# Tuning a helical minibinder against an abortive phage resistance protein

The target was an abortive phage resistance protein from Alphaproteobacteria, possibly a single domain of it. Its site was a largely helical, hydrophobic surface bordered by charged residues.

Target sequence: MVSAFSAAIQALDLDTVQRDLQRALDSAERDPEDAVTAACSVVESVCRSILIESNLDLPAKQDISGLYRAVREPLGLSPTKEGLPDAIAEDVRNTLSGLITAVQSIGALRTHGGDAHGRERGFKRVDARIARLAIHSARAVSLFLIETWKLKFPERALRNE

Starting 90-residue binder: HSSEDEFERRRRRRERELDRLEERAIEVLREIIRSLREIQSGEGGLSARDIRKISKLLKEFVKLFKKLMEIIEEEEEEEERERRRRRRRS

The two are predicted to dock like this:
Amino acid sequence: MVSAFSAAIQALDLDTVQRDLQRALDSAERDPEDAVTAACSVVESVCRSILIESNLDLPAKQDISGLYRAVREPLGLSPTKEGLPDAIAEDVRNTLSGLITAVQSIGALRTHGGDAHGRERGFKRVDARIARLAIHSARAVSLFLIETWKLKFPERALRNE
Amino acid sequence: HSSEDEFERRRRRRERELDRLEERAIEVLREIIRSLREIQSGEGGLSARDIRKISKLLKEFVKLFKKLMEIIEEEEEEEERERRRRRRRS
């Protein structure tokens, strides 16, 4: 319990996120599959930490898509009346969904078992180019989610310093 | 000129296009990161103007990423067709 709370605070630290993603980027040409996995894991950890900080239940499936959908509410990105209903929030939600889809599509390739012709394809479709894009996408998403969290909960960001 | 030469010319052209798309996509993401860091080091939060700028850049990135993935998929399909042509001729 306490250990999970401490890990949640560390995942919302921008310097930690940047170091993890830079490490992934440095290995992207050598090991693009591991680099993509690391990028997905960082975004998932940021989302999970926001839910823990908001005292909300984690979804049953904790893939990147499920975790992102769950964080929209506490960050005011939900289209409900309780969220942030103005056009600015809607623009942010729509474009973040596009970035999450891009990162999720790269991650899904690493888990896919085969193609239509061979039954199993493995991770052949991932290369350094795709890994670099995934890592930069994860960096942009993570930074935006953390900055949005700081704006919504400034007292928690200062106390958890 | 042979079909193999034509295949290689199309492949090289696609590789150059993929390089250009990747370079542009990374630059768009760098601009997003730069904009967010400027807001972070300035006073106050995100203005409506800042959010509109970032949203526009995000939409551009998604378009570039989708185009890049489409070209990769098309190249893999063409390589599969070329492999089948070679097997039938041998």
């Amino acid at each position: 319990m306490v250990s999970a709370f401490s890990a949640a605070i560390q995942a919302l630290d921008l310097d930690t996120v940047q170091r993890d993603l830079q490490r992934a980027l440095d290995s992207a040409e050598r090991d693009p599959e591991d680099a993509v996995t690391a990028a997905c894991s960082v975004v998932e950890s940021v989302c999970r930490s926001i839910l823990i900080e908001s005292n909300l239940d984690l979804p049953a499936k904790q893939d990147i898509s499920g975790l992102y959908r769950a964080v929209r509410e506490p960050l005011g990105l939900s289209p409900t009346k309780e969220g942030l209903p103005d056009a600015i929030a809607e623009d942010v939600r729509n474009t973040l969904s596009g970035l999450i889809t891009a990162v999720q599509s790269i991650g899904a390739l690493r888990t896919h078992g085969g193609d239509a012709h061979g039954r199993e394809r493995g991770f052949k479709r991932v290369d350094a180019r795709i890994a670099r894009l995934a890592i930069h996408s994860a960096r942009a998403v993570s930074l935006f989610l953390i900055e949005t969290w700081k704006l919504k909960f400034p007292e928690r960001a200062l106390r958890n310093e | 000129h042979s079909s193999e030469d034509e295949f290689e010319r199309r492949r090289r052209r696609r590789e150059r296009e993929l390089d250009r798309l990747e370079e542009r996509a990374i630059e768009v993401l760098r601009e997003i990161i730069r904009s967010l860091r400027e807001i972070q080091s300035g006073e106050g939060g995100l203005s409506a103007r800042d959010i509109r700028k970032i949203s526009k850049l995000l939409k551009e990135f998604v378009k570039l990423f989708k185009k890049l993935m489409e070209i990769i998929e098309e190249e893999e399909e063409e390589e599969e067709r070329e492999r089948r042509r070679r097997r039938r001729r041998s």

The binder's first helix initially ran from target Arg129 past His136 to Glu147, while its second covered target Ile88, Thr95, Leu99 and Ile106. All structures and binding effects were computed, and none was tested experimentally. Each round made substitutions in the best design so far.

## 1. Asp5Glu + Leu18Met + Arg83Met

With Asp5Glu + Leu18Met + Arg83Met included, the binder was predicted to fall far below the starting design. Binder Leu18 had rested against target Arg129, while the other two positions had no stable contacts. The variant could not be placed reliably, leaving the cause unclear, and was dropped.

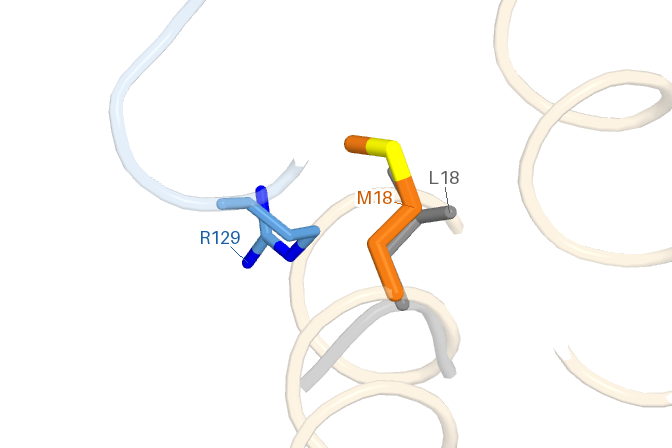
Leu18Met overlaid on the earlier pose near target Arg129, with the old side chain gray, the new one orange and the target blue. Dashes in these pictures mark polar contacts in a single prediction; only those that persist from model to model count as bonds in the text.

## 2. Leu18Met + Ile33Thr + Glu76Asn

Introducing Leu18Met + Ile33Thr + Glu76Asn improved predicted binding. In the first helix, Met18 preserved packing against target Arg129, and the smaller, more polar Thr33 traded target Arg139 and Ala140 for Leu143. Position 76 remained unengaged, and binder Glu15 lost its salt bridge to target Arg129. No substitution could take sole credit, although Met18 was evidently tolerable here. All three were carried forward.

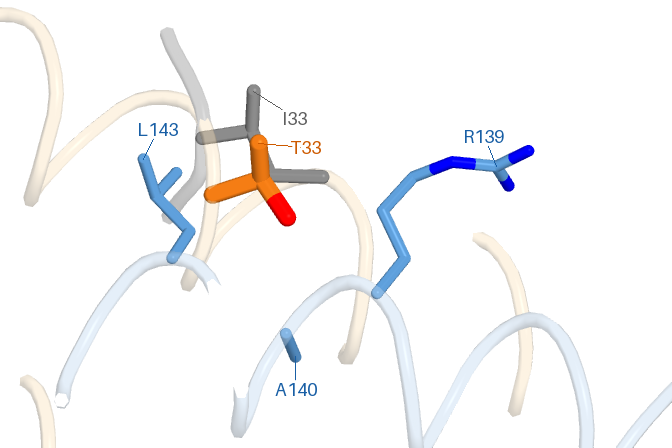
Ile33Thr beside target Arg139, Ala140 and Leu143.

## 3. Ile26Tyr + Ile32Trp + Ser55Gln

Ile26Tyr + Ile32Trp + Ser55Gln greatly weakened modelled binding. Binder Ile26 had packed against target Leu133 and His136, while positions 32 and 55 grazed target Ala140 and Thr95, respectively. Two large aromatics may have crowded the first helix's interface, but no dependable pose emerged to check this. The set was discarded.

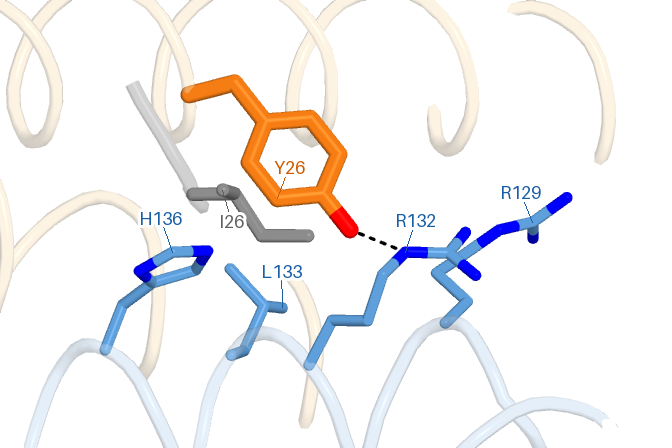
Ile26Tyr among target Arg129, Arg132, Leu133 and His136.

## 4. Asp19Asn + Leu29Ile + Arg83Met

The read on Asp19Asn + Leu29Ile + Arg83Met was a large predicted loss in affinity. Neutralizing position 19 reduced a salt bridge with target Arg129 to a hydrogen bond. Binder Ile29, branching nearer the backbone, kept target His136 but lost Ser137, and position 83 stopped brushing target Arg121. Weaker attraction and poorer fit may both have contributed, and nothing was kept.

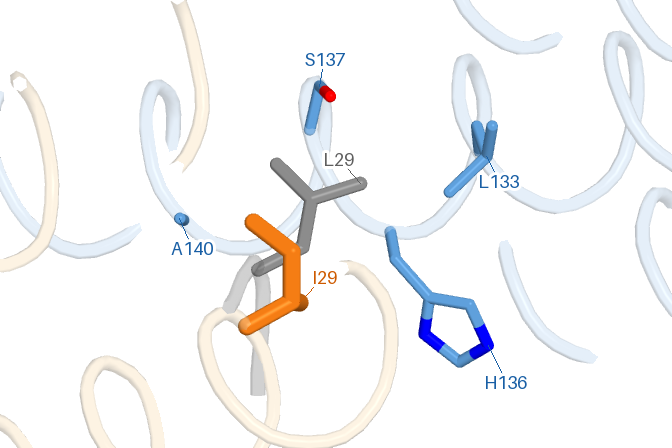
Leu29Ile with target Leu133, His136, Ser137 and Ala140.

## 5. Thr33Leu + Leu36Met + Arg83Trp

For Thr33Leu + Leu36Met + Arg83Trp, the direction of predicted binding was steeply downward. Binder Leu33 added contact with target Arg139, and binder Met36 with target Glu147, while Trp83 found no partner. However, the pose moved, and binder Met69 left target Ile130. Extra local contact may have cost this rejected variant its overall fit.

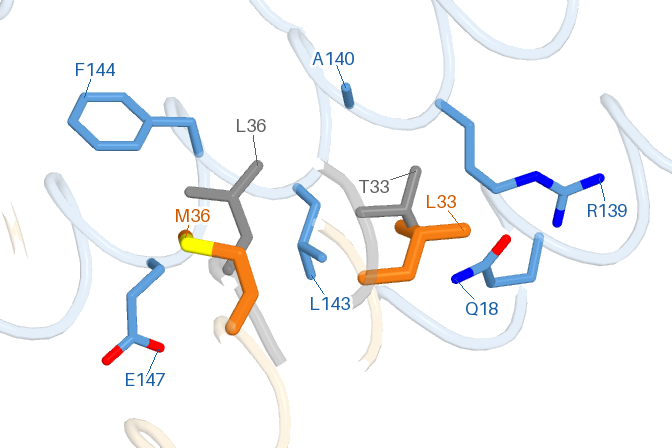
Leu36Met and Thr33Leu near target Arg139, Leu143, Phe144 and Glu147.

## 6. Ile51Leu + Ile72Val + Arg83Glu

Carrying Ile51Leu + Ile72Val + Arg83Glu, the binder was expected to underperform the best design so far. In the second helix, Ile51 had packed against target Asp91 and Val92, whereas leucine only skimmed target Ile88 and Val92. Binder Val72 retained target Val126 and Ile130, and Glu83 was unengaged. The binder shifted, and its Glu22 lost a salt bridge to target Arg129. The round 2 design stayed.

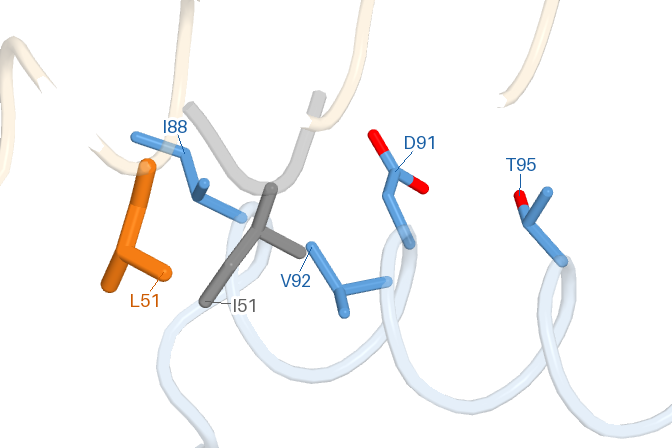
Ile51Leu facing target Ile88, Asp91, Val92 and Thr95.

## 7. Gln40Ala + Ala48Pro + Leu58Gly

Introducing Gln40Ala + Ala48Pro + Leu58Gly brought an improvement in computed binding. Binder Ala40 kept target Glu147 and added Phe144. Pro48 gave up a faint contact with target Ile88, and Gly58 lost target Leu99, merely grazing Thr95.

Elsewhere, binder Ile32 and Ile39 gained packing against target Thr95 and Val92, respectively, and binder Glu15 replaced Glu22 in pairing with target Arg129. Removing bulk may have let neighboring side chains settle closer. All three substitutions were carried forward.

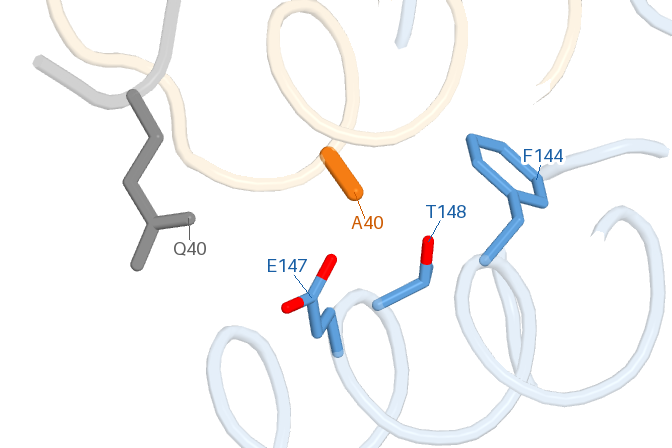
Gln40Ala near target Phe144, Glu147 and Thr148, with the old binder overlaid on the new pose.

## 8. Glu22Ser + Phe65Ala + Glu80Tyr

Glu22Ser + Phe65Ala + Glu80Tyr sharply weakened predicted binding. Binder Phe65 had spanned target Ala102, Ser105 and Ile106, but alanine scarcely reached Ala102, probably leaving a hydrophobic gap. Position 22 lost its salt bridge to target Arg132, and position 80 exchanged a hydrogen bond to target Arg121's backbone for packing against target His117. None was retained.

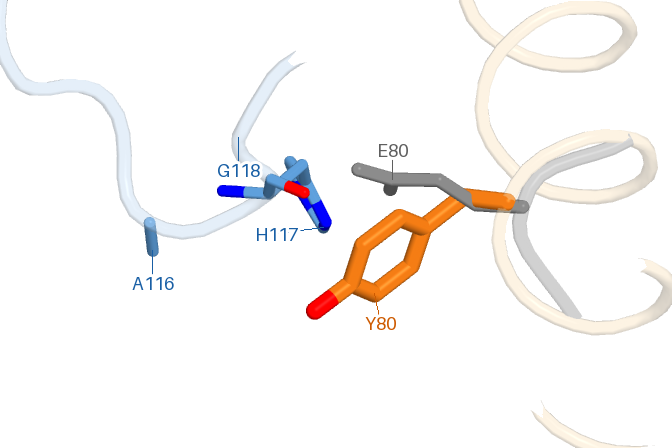
Glu80Tyr near target Ala116, His117 and Gly118, with the old binder overlaid on the new pose.

## 9. Thr33Phe + Phe65Leu + Glu73Asp

The verdict on Thr33Phe + Phe65Leu + Glu73Asp was a large expected loss in affinity. Binder Phe33 spread across target Arg139, Ala140 and Leu143, while position 73 stayed out of contact. Binder Leu65 held only target Ala102, suggesting that hydrophobicity without reach was insufficient there. The set was dropped.

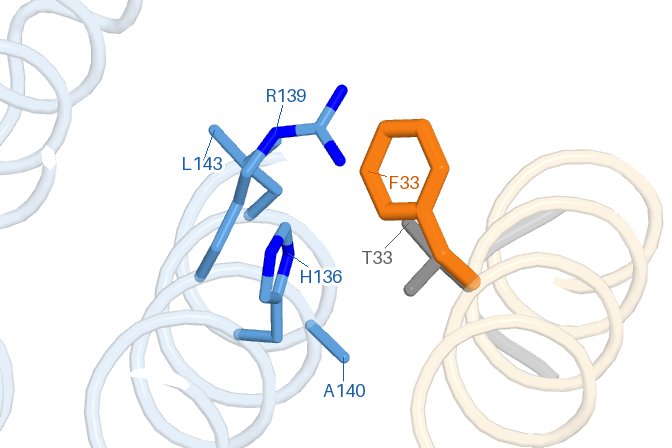
Thr33Phe beside target His136, Arg139, Ala140 and Leu143.

## 10. Ile32Tyr + Leu36Gln + Glu79Leu

With Ile32Tyr + Leu36Gln + Glu79Leu, modelled binding headed far downward. Position 32 had contacted target Thr95, position 36 had met target Val92 and Phe144, and position 79 had no regular partner. A polar amide plausibly suited that greasy patch less than Leu36 did, though the discarded variant gave no trustworthy pose.

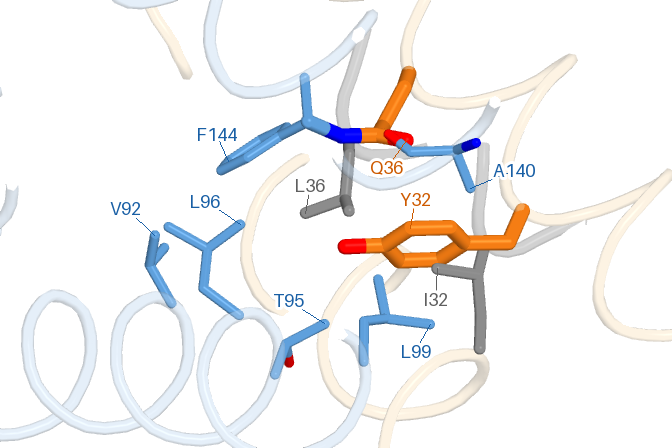
Ile32Tyr and Leu36Gln among target Val92, Thr95, Leu99 and Phe144.

## 11. Ile32Asn + Arg37Leu + Gly58Tyr

With Ile32Asn + Arg37Leu + Gly58Tyr present, the binder was predicted to trail the best design so far badly. Binder Asn32 hardly reached target Thr95, and Leu37 kept its packing but forfeited a salt bridge to target Glu147. Binder Tyr58 met target Thr95 and Gly98, yet nearby binder Ile54 and Ser55 lost hydrogen bonds to the target, perhaps through crowding. Nothing was adopted.

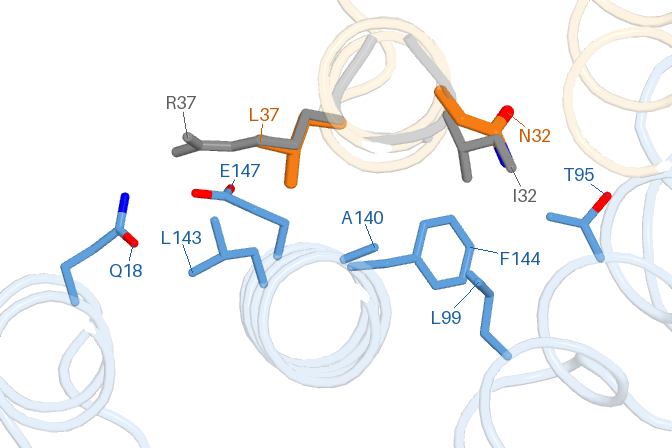
Arg37Leu and Ile32Asn with target Thr95, Leu143, Phe144 and Glu147.

## 12. Leu36Lys + Met69Phe + Asn76Met

Introducing Leu36Lys + Met69Phe + Asn76Met produced a steep decline in computed binding. Binder Lys36 lost target Val92 and brought a charge beside Phe144, probably a poor match. Binder Phe69 kept target Leu109 but lost Ile130. Although binder Met76 packed against target Arg125, the set was rejected.

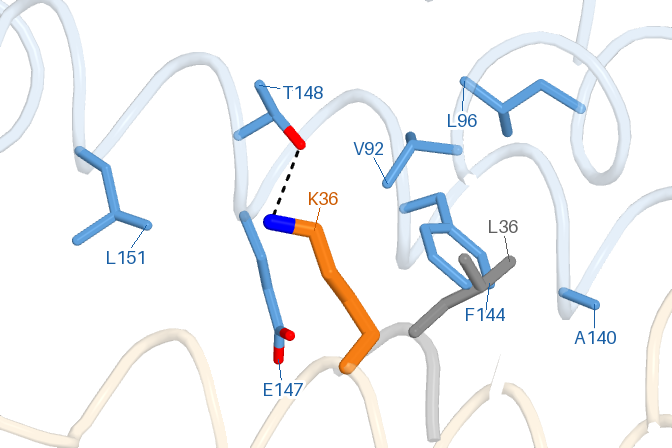
Leu36Lys near target Val92, Leu96, Phe144 and Glu147.

## 13. Ser41Asp + Glu73Ile + Glu80Arg

Ser41Asp + Glu73Ile + Glu80Arg weakened predicted binding substantially, and none of the new side chains held a contact. Reversing position 80's charge removed its packing and hydrogen bond with target Arg121, possibly through repulsion. Binder Asp41 may likewise have disfavored the region around target Glu147. The round 7 design remained.

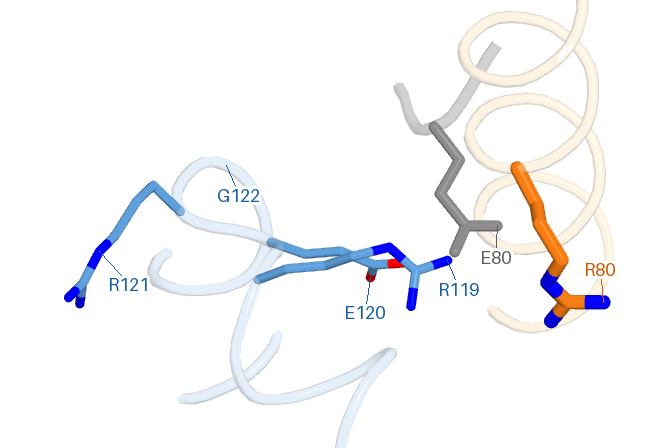
Glu80Arg beside target Arg119, Glu120, Arg121 and Gly122.

## 14. Asp19Phe + Phe65Trp + Glu73Pro

The read on Asp19Phe + Phe65Trp + Glu73Pro was a heavy loss in modelled affinity. Position 19 surrendered its salt bridge to target Arg129, and binder Trp65, despite its size, lost target Ile106. Pro73 made no lasting contact but may have strained the second helix. All were discarded.

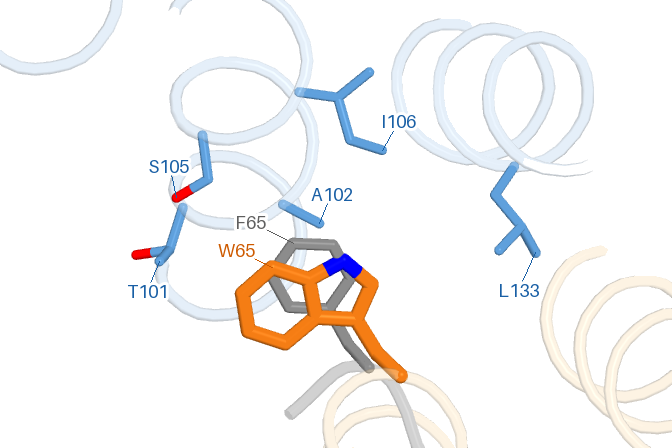
Phe65Trp among target Ala102, Ser105, Ile106 and Leu133.

## 15. Glu15Gln + Ala25Trp + Glu75Gln

For Glu15Gln + Ala25Trp + Glu75Gln, predicted binding pointed sharply downward. Binder Gln15 offered target Arg129 a hydrogen bond in place of a salt bridge. Position 25 still touched target Leu133, position 75 stayed free, and binder Leu68 lost target Ile130. These modest changes did not fully explain the drop, and the set was left behind.

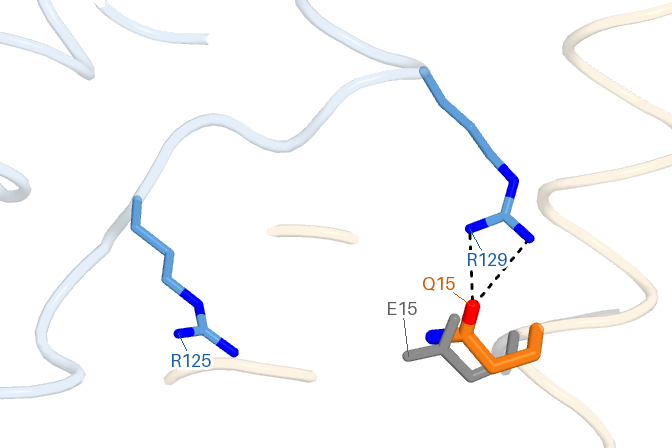
Glu15Gln near target Arg125 and Arg129.

## 16. Ile26Met + Ala40Gly + Ser41Arg

With Ile26Met + Ala40Gly + Ser41Arg included, the binder was predicted to outbind the best design so far. Flexible Met26 extended contact from target His136 to Arg132 and Leu133. Binder Gly40 touched the target only lightly, perhaps making room for Arg41, which formed a salt bridge with target Glu147. Binder Phe65 also gained target Ile130, though Ile32 and Ile39 lost the packing acquired in round 7. The three were carried forward, their contributions unresolved.

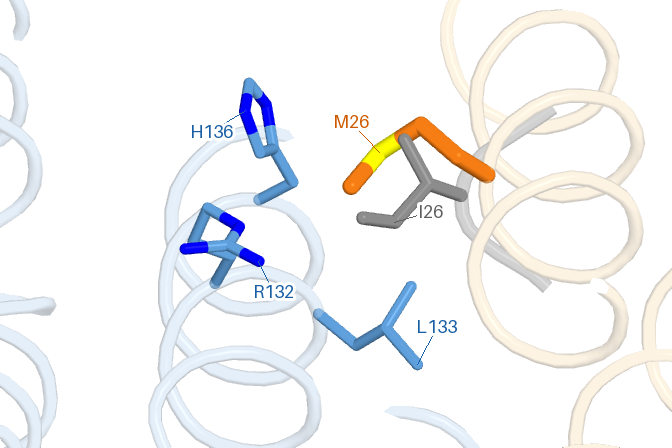
Ile26Met against target Arg132, Leu133 and His136.

## 17. Thr33Val + Ile39Trp + Leu68Asp

Introducing Thr33Val + Ile39Trp + Leu68Asp gave a large decline in expected binding. Binder Val33 added target Arg139, and binder Trp39 added target Glu147 and Leu151. Charged Asp68, however, nearly lost hydrophobic target Ile130. The binder moved, separating its Met18 from target Arg129 and breaking its Glu22 salt bridge with target Arg132. Added bulk or misplaced charge could have been responsible, and the set was dropped.

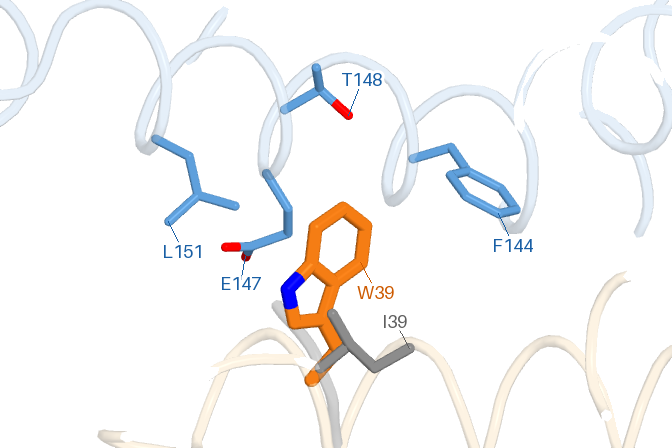
Ile39Trp near target Phe144, Glu147, Thr148 and Leu151, with the old binder overlaid on the new pose.

## What the predictions favored

The best design came from round 16 and was predicted to bind far better than the start. It carried Leu18Met + Ile26Met + Ile33Thr + Gln40Gly + Ser41Arg + Ala48Pro + Leu58Gly + Glu76Asn.

Final sequence: HSSEDEFERRRRRREREMDRLEERAMEVLREITRSLREIGRGEGGLSPRDIRKISKLGKEFVKLFKKLMEIIEEENEEEERERRRRRRRS

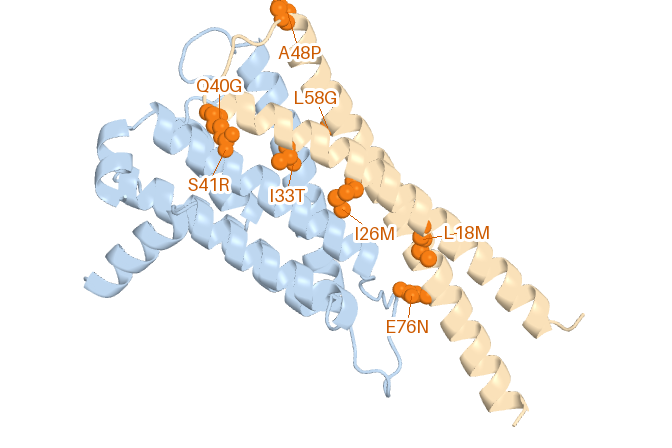
The final complex, with the target pale blue, the binder pale orange and side chains differing from the start as orange spheres.

Because substitutions came in groups, preferences at single positions remained inferences. The predictions favored complementary charges along the first helix: acidic residues at 15, 19 and 22 facing target Arg129 and Arg132, and arginines at 37 and 41 facing target Glu147.

Between them, they favored hydrophobic side chains that fit, with binder Met26 and Leu29 around target His136 and binder Leu36 against target Phe144. On the second helix, Phe65 covered target Ala102, Ile106, Ile130 and Leu133, supported by binder Phe61, Leu68, Met69 and Ile72. Small residues suited positions 33, 40 and 58.

The predictions disfavored sets that removed those charges, replaced binder Leu36 or Phe65, charged position 68, or put aromatics at 25, 26, 32, 33, 39 or 58. Larger side chains often gained a local contact while the interface lost others elsewhere.